Designing a minibinder against a RelE/ParE family toxin

The target was a type II toxin-antitoxin system RelE/ParE family toxin from Rhodobacterales.

Target sequence: MQVLAHPLLRRDIEGLAEHVHAVSGSADAARRRLREVHDLIEQVIENPSLGTSVGEALPGWRVRHGGRGRRITLVFRHDAEADEIHLALVSFGGEDWANRSPGRTTHFPDR

Starting binder: MTLRELKEFLARKARALAEAGLDEELSRHNKSVFLNFLRYENDLIVARMTGRSLEEVKEEFIAEMMEEYG

Here is the predicted structure of the unmutated complex.
Amino acid sequence: MQVLAHPLLRRDIEGLAEHVHAVSGSADAARRRLREVHDLIEQVIENPSLGTSVGEALPGWRVRHGGRGRRITLVFRHDAEADEIHLALVSFGGEDWANRSPGRTTHFPDR
Amino acid sequence: MTLRELKEFLARKARALAEAGLDEELSRHNKSVFLNFLRYENDLIVARMTGRSLEEVKEEFIAEMMEEYG
């Protein structure tokens, strides 16, 4: 199976770490959240049936929450015919991932 | 919009993302390779944030894993 990251996915993850560090004053807290992001992505890559549907406006797209307090959110889609998983966005805390999702379903690299 | 216009739009967006440091290292990989790049990129974020070397950051991760399993 191939894993495709949206071009902005790395910026989401970096922004999450920067935010946690700024709010908590703790690089250690940011590092723990980054580990939780990694583990959530790994879980979804290993089992793409996890999570719930984003909604009928984005058919095939799913959302999975993870980490402490389920504050980390991953939006993704599994294309079983192409044997691909598309990682659209990562959000933290009260960020509006649902409103961000439609803008992240396109512009994936190389098919 | 024409196919040519779409290709030009995507090329401009790819250049803008590359200039922002959003390159193709996480773009498209098999599971194992992707997770290794994800770990590497996360370690770089921590190293930048703490002023530590990448090696020091990797050693902390290993120590945490040993504590969780020990």
């Amino acid at each position: 199976m191939q894993v495709l990251a949206h071009p902005l996915l790395r910026r989401d993850i970096e922004g999450l770490a920067e935010h946690v560090h700024a709010v908590s004053g703790s690089a250690d807290a940011a590092r723990r959240r980054l580990r939780e992001v990694h583990d959530l992505i790994e879980q979804v890559i290993e089992n793409p049936s996890l999570g719930t549907s984003v909604g009928e406006a984005l058919p095939g797209w799913r959302v999975r929450h993870g980490g402490r307090g389920r504050r980390i959110t991953l939006v993704f889609r599994h294309d079983a015919e192409a044997d691909e998983i598309h990682l659209a966005l990562v959000s933290f805390g009260g960020e509006d991932w649902a409103n961000r999702s439609p803008g992240r379903t396109t512009h994936f690299p190389d098919r | 919009m024409t196919l040519r216009e779409l290709k030009e739009f995507l090329a401009r967006k790819a250049r803008a993302l590359a200039e922002a440091g959003l390159d193709e290292e996480l773009s498209r990989h098999n599971k194992s390779v992707f997770l290794n790049f994800l770990r590497y990129e996360n370690d770089l974020i921590v190293a930048r944030m703490t002023g530590r070397s990448l090696e020091e950051v990797k050693e902390e991760f290993i120590a945490e894993m040993m504590e969780e399993y020990g």

Every structure and binding outcome here was predicted by computation, not measured.

1. The first step made the swaps L17K, N30V and E41R in the starting binder, the initial reference. Leu17 had no steady target contact, Asn30 grazed the target's N-terminus, and Glu41 formed a salt bridge with target Arg10. The variant seemed, by prediction, to bind far less strongly than the reference. No reliable pose emerged, perhaps because Arg41 turned attraction to target Arg10 into repulsion.

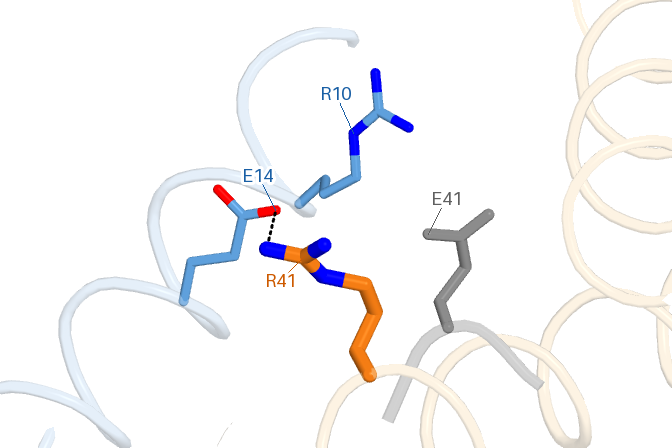
E41R near target Arg10 and Glu14, with the old side chain gray, the new one orange and target residues blue. Here and below, any dashes link polar atoms that lie close in one sampled model; only those that persist from model to model count as bonds in the text.

2. Next came S27V, K31W and N42Y, all in binder helix 2. Ser27 shared a backbone hydrogen bond with target Ala5, Lys31 paired with target Glu46, and Asn42 hydrogen-bonded to the backbone of target Leu34. The trio was likely a large setback. The binder could not be placed confidently; the aromatic rings may have added bulk while removing two polar links.

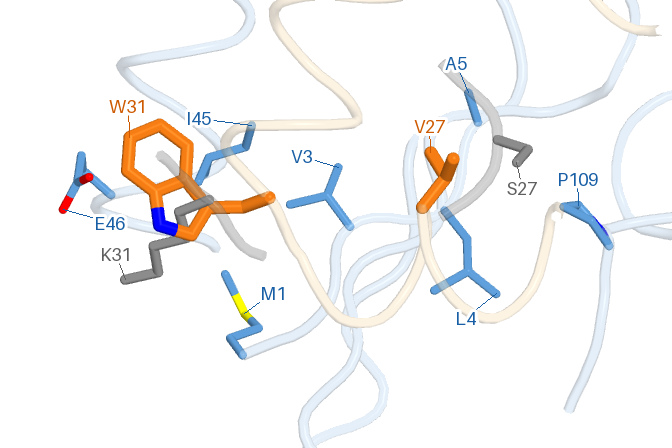
K31W and S27V, overlaid on the earlier pose, with target Met1, Ala5, Ile45 and Glu46.

3. This step combined E41G, V46M and T50E. Glu41 paired with target Arg10, Val46 rested against target Arg31, and Thr50 brushed target Ala27. With these swaps, the predicted interaction was greatly reinforced, and the variant became the reference. Met46 spread across target Ala27, Ala30, Arg31 and Leu34, while Glu50 formed a salt bridge with that arginine. These gains apparently outweighed the salt bridges lost at binder Glu41, Glu60 and Glu64.

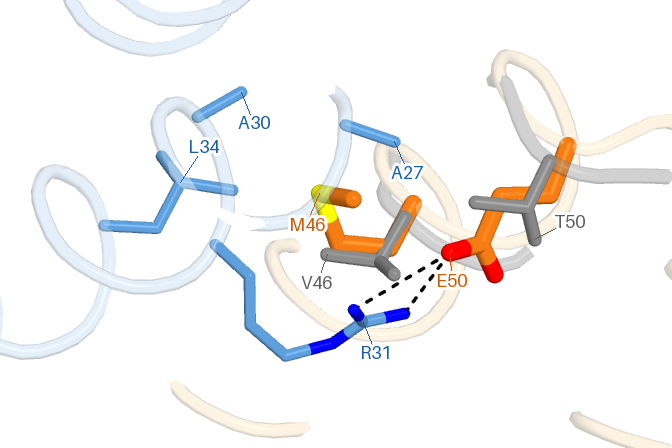
V46M and T50E with target Ala27, Ala30, Arg31 and Leu34.

4. L35Y, M49Y and E50P followed. Leu35 lay against target Glu42 and Ile45, Met49 covered target Ala17, His21, Ala27 and Ala30, and Glu50 paired with target Arg31. Predicted binding appeared far weaker than the reference's. The pose changed, leaving all three new residues without steady contacts. The tyrosines may have been too large, and proline tends to disrupt helices.

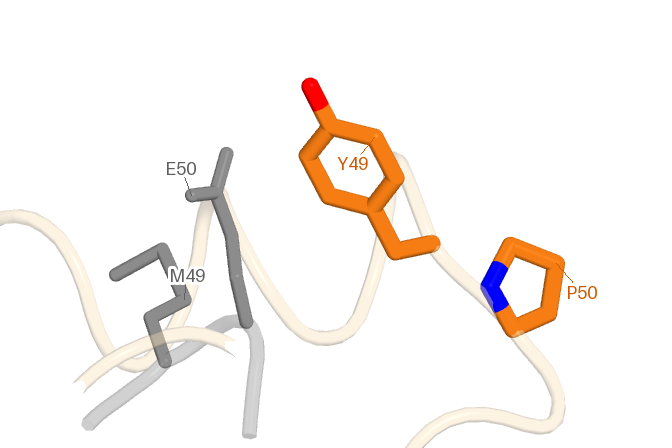
M49Y and E50P, with the designs superimposed and no target residue drawn.

5. The swaps were E25R, G41S and M49L. Glu25 and Gly41 only skimmed target Arg10, while Met49 covered the patch around target Ala17. The set was likely a wash, so the reference stayed. Ser41 hydrogen-bonded to target Arg10, and Leu49 met target Ala17, Glu18 and His21. Binder Arg48 now sat near the like-charged target Arg10, possibly offsetting any gain.

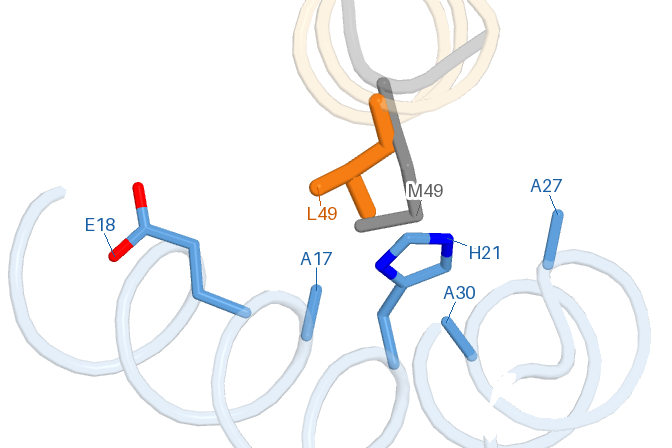
M49L with target Ala17, Glu18, His21, Ala27 and Ala30.

6. R28E and R48L replaced two arginines in helix 2, which formed salt bridges with target Glu84 and Glu14, respectively. Owing to these swaps, the modelled interaction was severely undermined. No dependable pose was found. Neither replacement could pair with a glutamate, and Glu28 may have repelled its former partner.

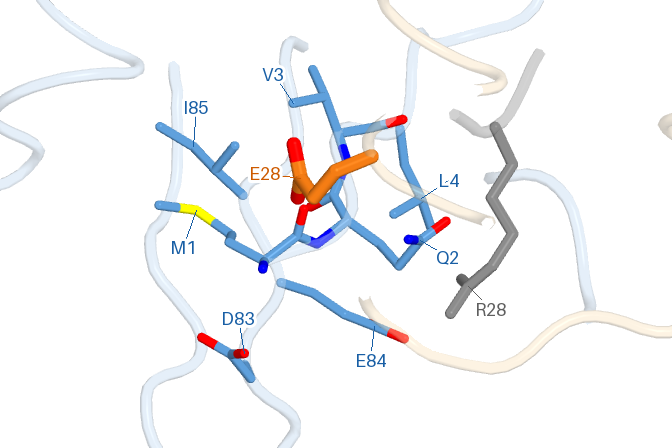
R28E, overlaid on the earlier pose, with target Gln2, Leu4, Asp83 and Glu84.

7. Next were R28M, N42R and R52F. Arg28 paired with target Glu84, Asn42 leaned on target Leu34, and Arg52, in a loop, lay near the like-charged target Arg31. The variant seemed to bind less strongly than the reference in the prediction. It adopted another pose, with no steady contact from the new residues. A long, charged Arg42 may have suited the leucine poorly.

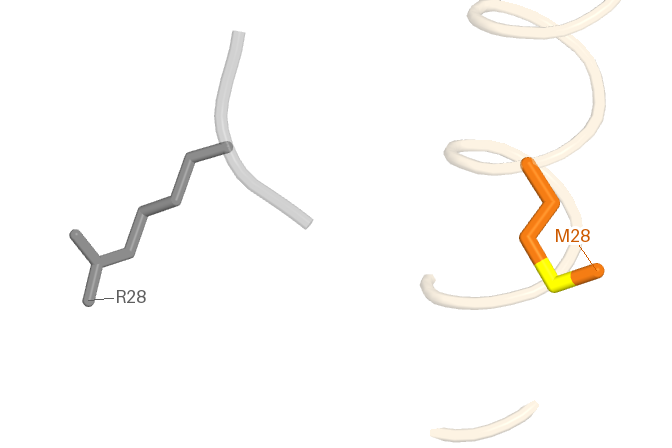
R28M, with the designs superimposed and no target residue drawn.

8. This step paired L22D with M49I. Leu22, in a loop, grazed target Arg10 and Glu14, while Met49 spanned target Ala17, His21, Ala27 and Ala30. The pair was likely a large improvement and was carried into the new reference. Ile49 kept only target Ala17 and His21, and Asp22 made no steady contact. Elsewhere, binder Phe34 reached target Ile45, Leu38 gained a backbone hydrogen bond to target Arg10, and Ser27 switched from target Ala5 to Met1. The helix may have settled better, but the swapped residues' own contacts did not explain the gain.

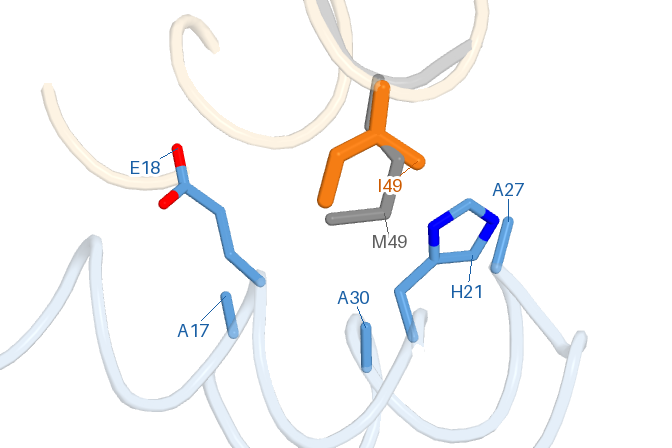
M49I with target Ala17, Glu18, His21, Ala27 and Ala30.

9. L38N, M46K and R48H came next. Leu38 nestled against target His38 and Ile41, Met46 covered the patch around target Ala30, and Arg48 paired with target Glu14. Because of these swaps, the computed interaction was badly undermined. The binder shifted, and all three positions lost steady contact. Polar side chains plausibly suited the two largely nonpolar sites poorly.

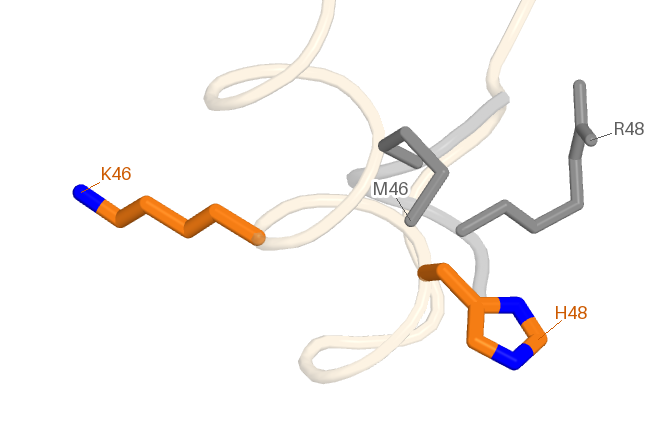
M46K and R48H, with the designs superimposed and no target residue drawn.

10. E50Q and R52H altered two residues near target Arg31, which Glu50 attracted and Arg52 matched in charge. The variant seemed, in the model, to bind about as strongly as the reference, which was retained. Gln50 hydrogen-bonded to that arginine, while His52 had no steady contact. A neutral polar partner apparently sufficed, at least with binder Arg52 gone.

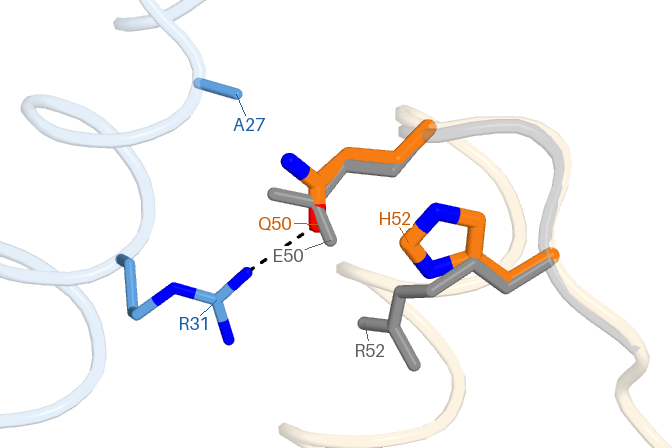
E50Q and R52H with target Ala27 and Arg31.

11. G41E and M46V restored two starting residues. Gly41 hardly met target Arg10, whereas Met46 lay broadly over target Ala27, Ala30, Arg31 and Leu34. The reversal was likely a wash and was not kept. Glu41 rested against target Arg10, and Val46 touched only target Arg31. This hinted that T50E mattered in step 3, although the background had since changed.

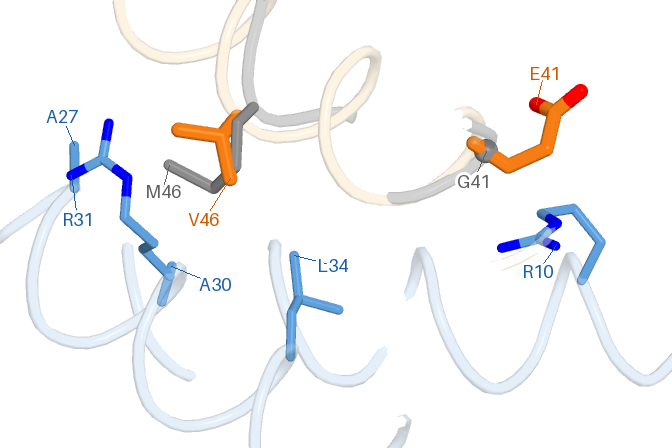
M46V and G41E with target Arg10, Ala27, Ala30, Arg31 and Leu34.

12. The swaps were L38I and M46Y. Leu38 sat against target His38 and Ile41, and Met46 against the patch around target Ala30. With this pair, the predicted interaction was heavily undermined. In a different pose, Ile38 met target Ala17 and Leu34, while Tyr46 met target Ala5 and Arg10. The ring, or isoleucine's branching near the backbone, may have spoiled the original fit.

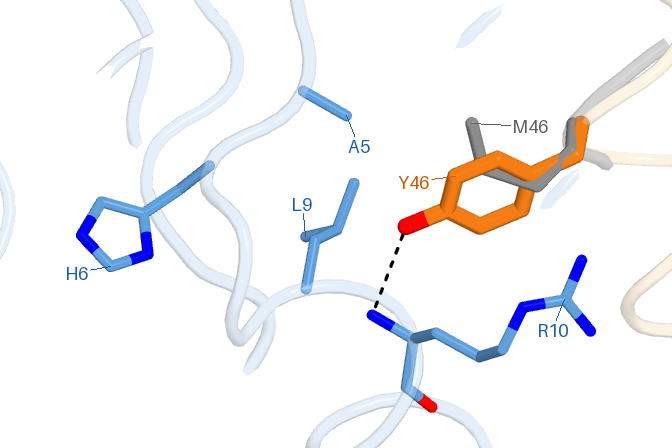
M46Y, with the designs superimposed, near target Ala5, His6, Leu9 and Arg10.

13. L35Q and R48A followed. Leu35 contacted target Glu42 and Ile45, and Arg48 paired with target Glu14. Predicted binding looked far weaker than the reference's. No pose was trustworthy, perhaps because a hydrophobic contact and a salt bridge were given up together.

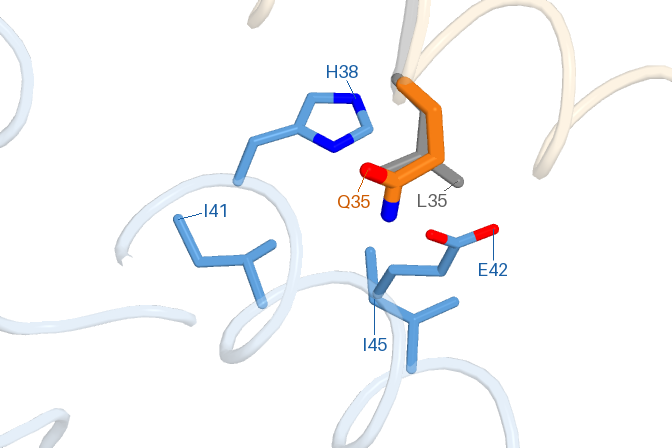
L35Q, overlaid on the earlier pose, with target His38, Ile41, Glu42 and Ile45.

14. This step made K31R, F34I and M46W. Lys31 touched target Met1, Ile45 and Glu46; Phe34 lay among target Val3, Ala5, Ile45 and Leu87; and Met46 covered target Ala30 and its neighbors. The trio was likely a major setback. The binder's placement became uncertain. Ile34 may have underfilled its hydrophobic site while Trp46 crowded the other.

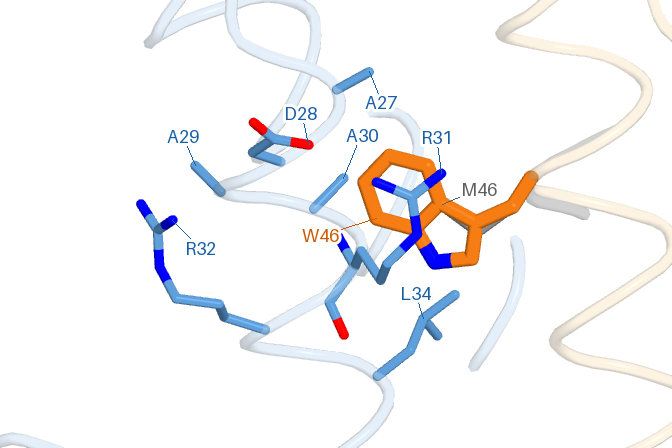
M46W, overlaid on the earlier pose, with target Ala27, Ala30, Arg31 and Leu34.

15. Next came S27T and M46H. Ser27 hydrogen-bonded to the backbone of target Met1, and Met46 occupied the patch around target Ala30. After these swaps, the modelled interaction was sharply undermined. The pose changed, with Thr27 lacking steady contact and His46 against target Arg10. Position 46 again seemed ill suited to a ring, though the threonine may have contributed.

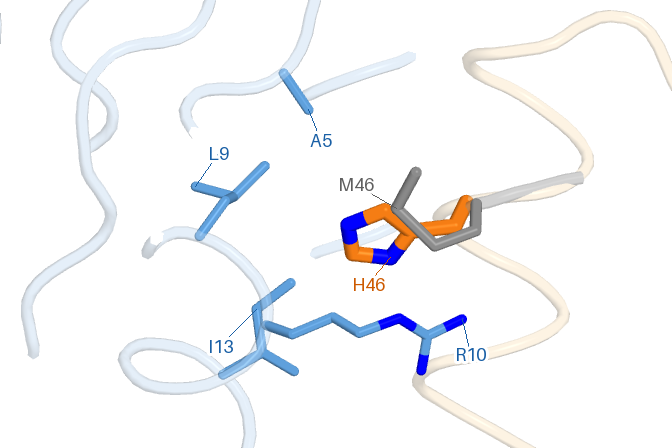
M46H, with the designs superimposed, near target Ala5, Leu9, Arg10 and Ile13.

16. The swaps were L35N and E50W. Leu35 rested on target Glu42 and Ile45, while Glu50 touched target Ala27 and paired with target Arg31. The variant seemed, by computation, to bind far less strongly than the reference. It had no convincing pose. Asn35 probably offered too little hydrophobic surface, and Trp50 could not preserve the salt bridge.

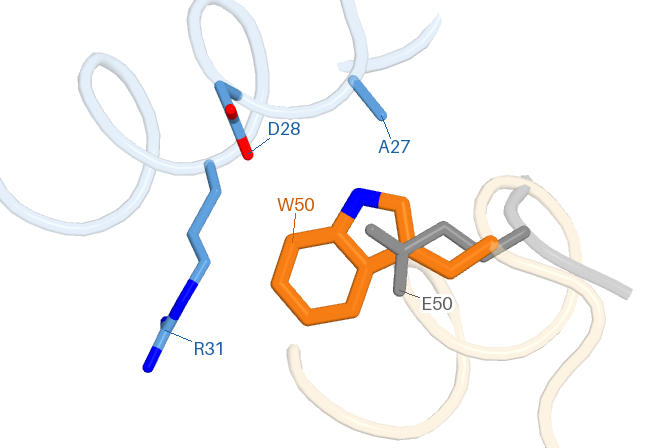
E50W with target Ala27, Asp28 and Arg31.

17. This step combined N42L, R48L and E50Q. Asn42 hydrogen-bonded to target Arg10 and the backbone of target Leu34, while Arg48 and Glu50 paired with target Glu14 and Arg31, respectively. The set was likely a severe setback, and no reliable pose emerged. Since Gln50 had been tolerated in step 10, suspicion fell on the leucines, whose side chains could form neither hydrogen bonds nor salt bridges.

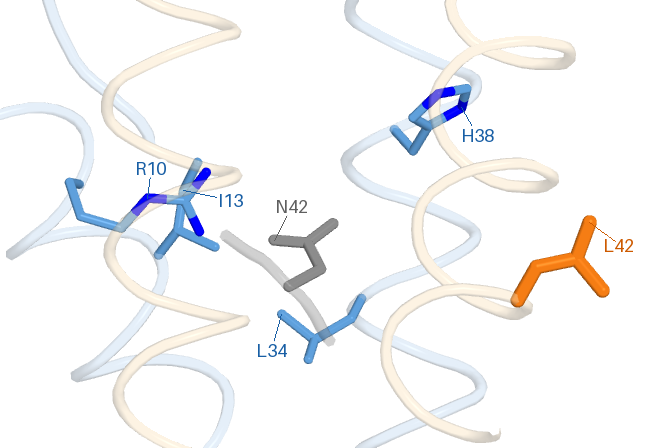
N42L, overlaid on the earlier pose, with target Arg10, Ile13, Leu34 and His38.

The best design was the reference from step 8, carrying L22D, E41G, V46M, M49I and T50E. It was predicted to bind far better than the start, with a confidently modelled interface.

Final binder: MTLRELKEFLARKARALAEAGDDEELSRHNKSVFLNFLRYGNDLIMARIEGRSLEEVKEEFIAEMMEEYG

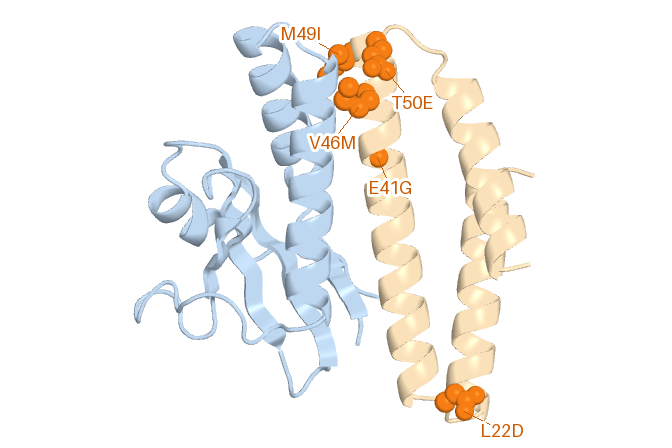
The whole final complex, with the target pale blue, the binder pale orange and side chains that differ from the start as orange spheres.

Because swaps always came in groups, each position's preference remained an inference. The predictions favored a binder whose helix 2 laid hydrophobic side chains along the target: Phe34 by target Val3, Ala5 and Leu87; Leu35 by target Ile45; Leu38 by target His38 and Ile41; and Ile45 by target Ile13 and Leu34. They favored nonpolar, ring-free residues further along the binder, with methionine or valine at 46 and isoleucine at 49, where methionine and leucine also fitted.

Among polar contacts, they favored keeping binder Lys31 against target Glu46, Asn42 between target Arg10 and Leu34, Arg48 against target Glu14, and glutamate or glutamine at 50 facing target Arg31. Binder position 41 tolerated glycine, serine or glutamate. The predictions argued against arginine there, rings at 46 or 49, polar replacements for Leu35 or Leu38, proline or tryptophan at 50, and giving up Asn42 or Arg48.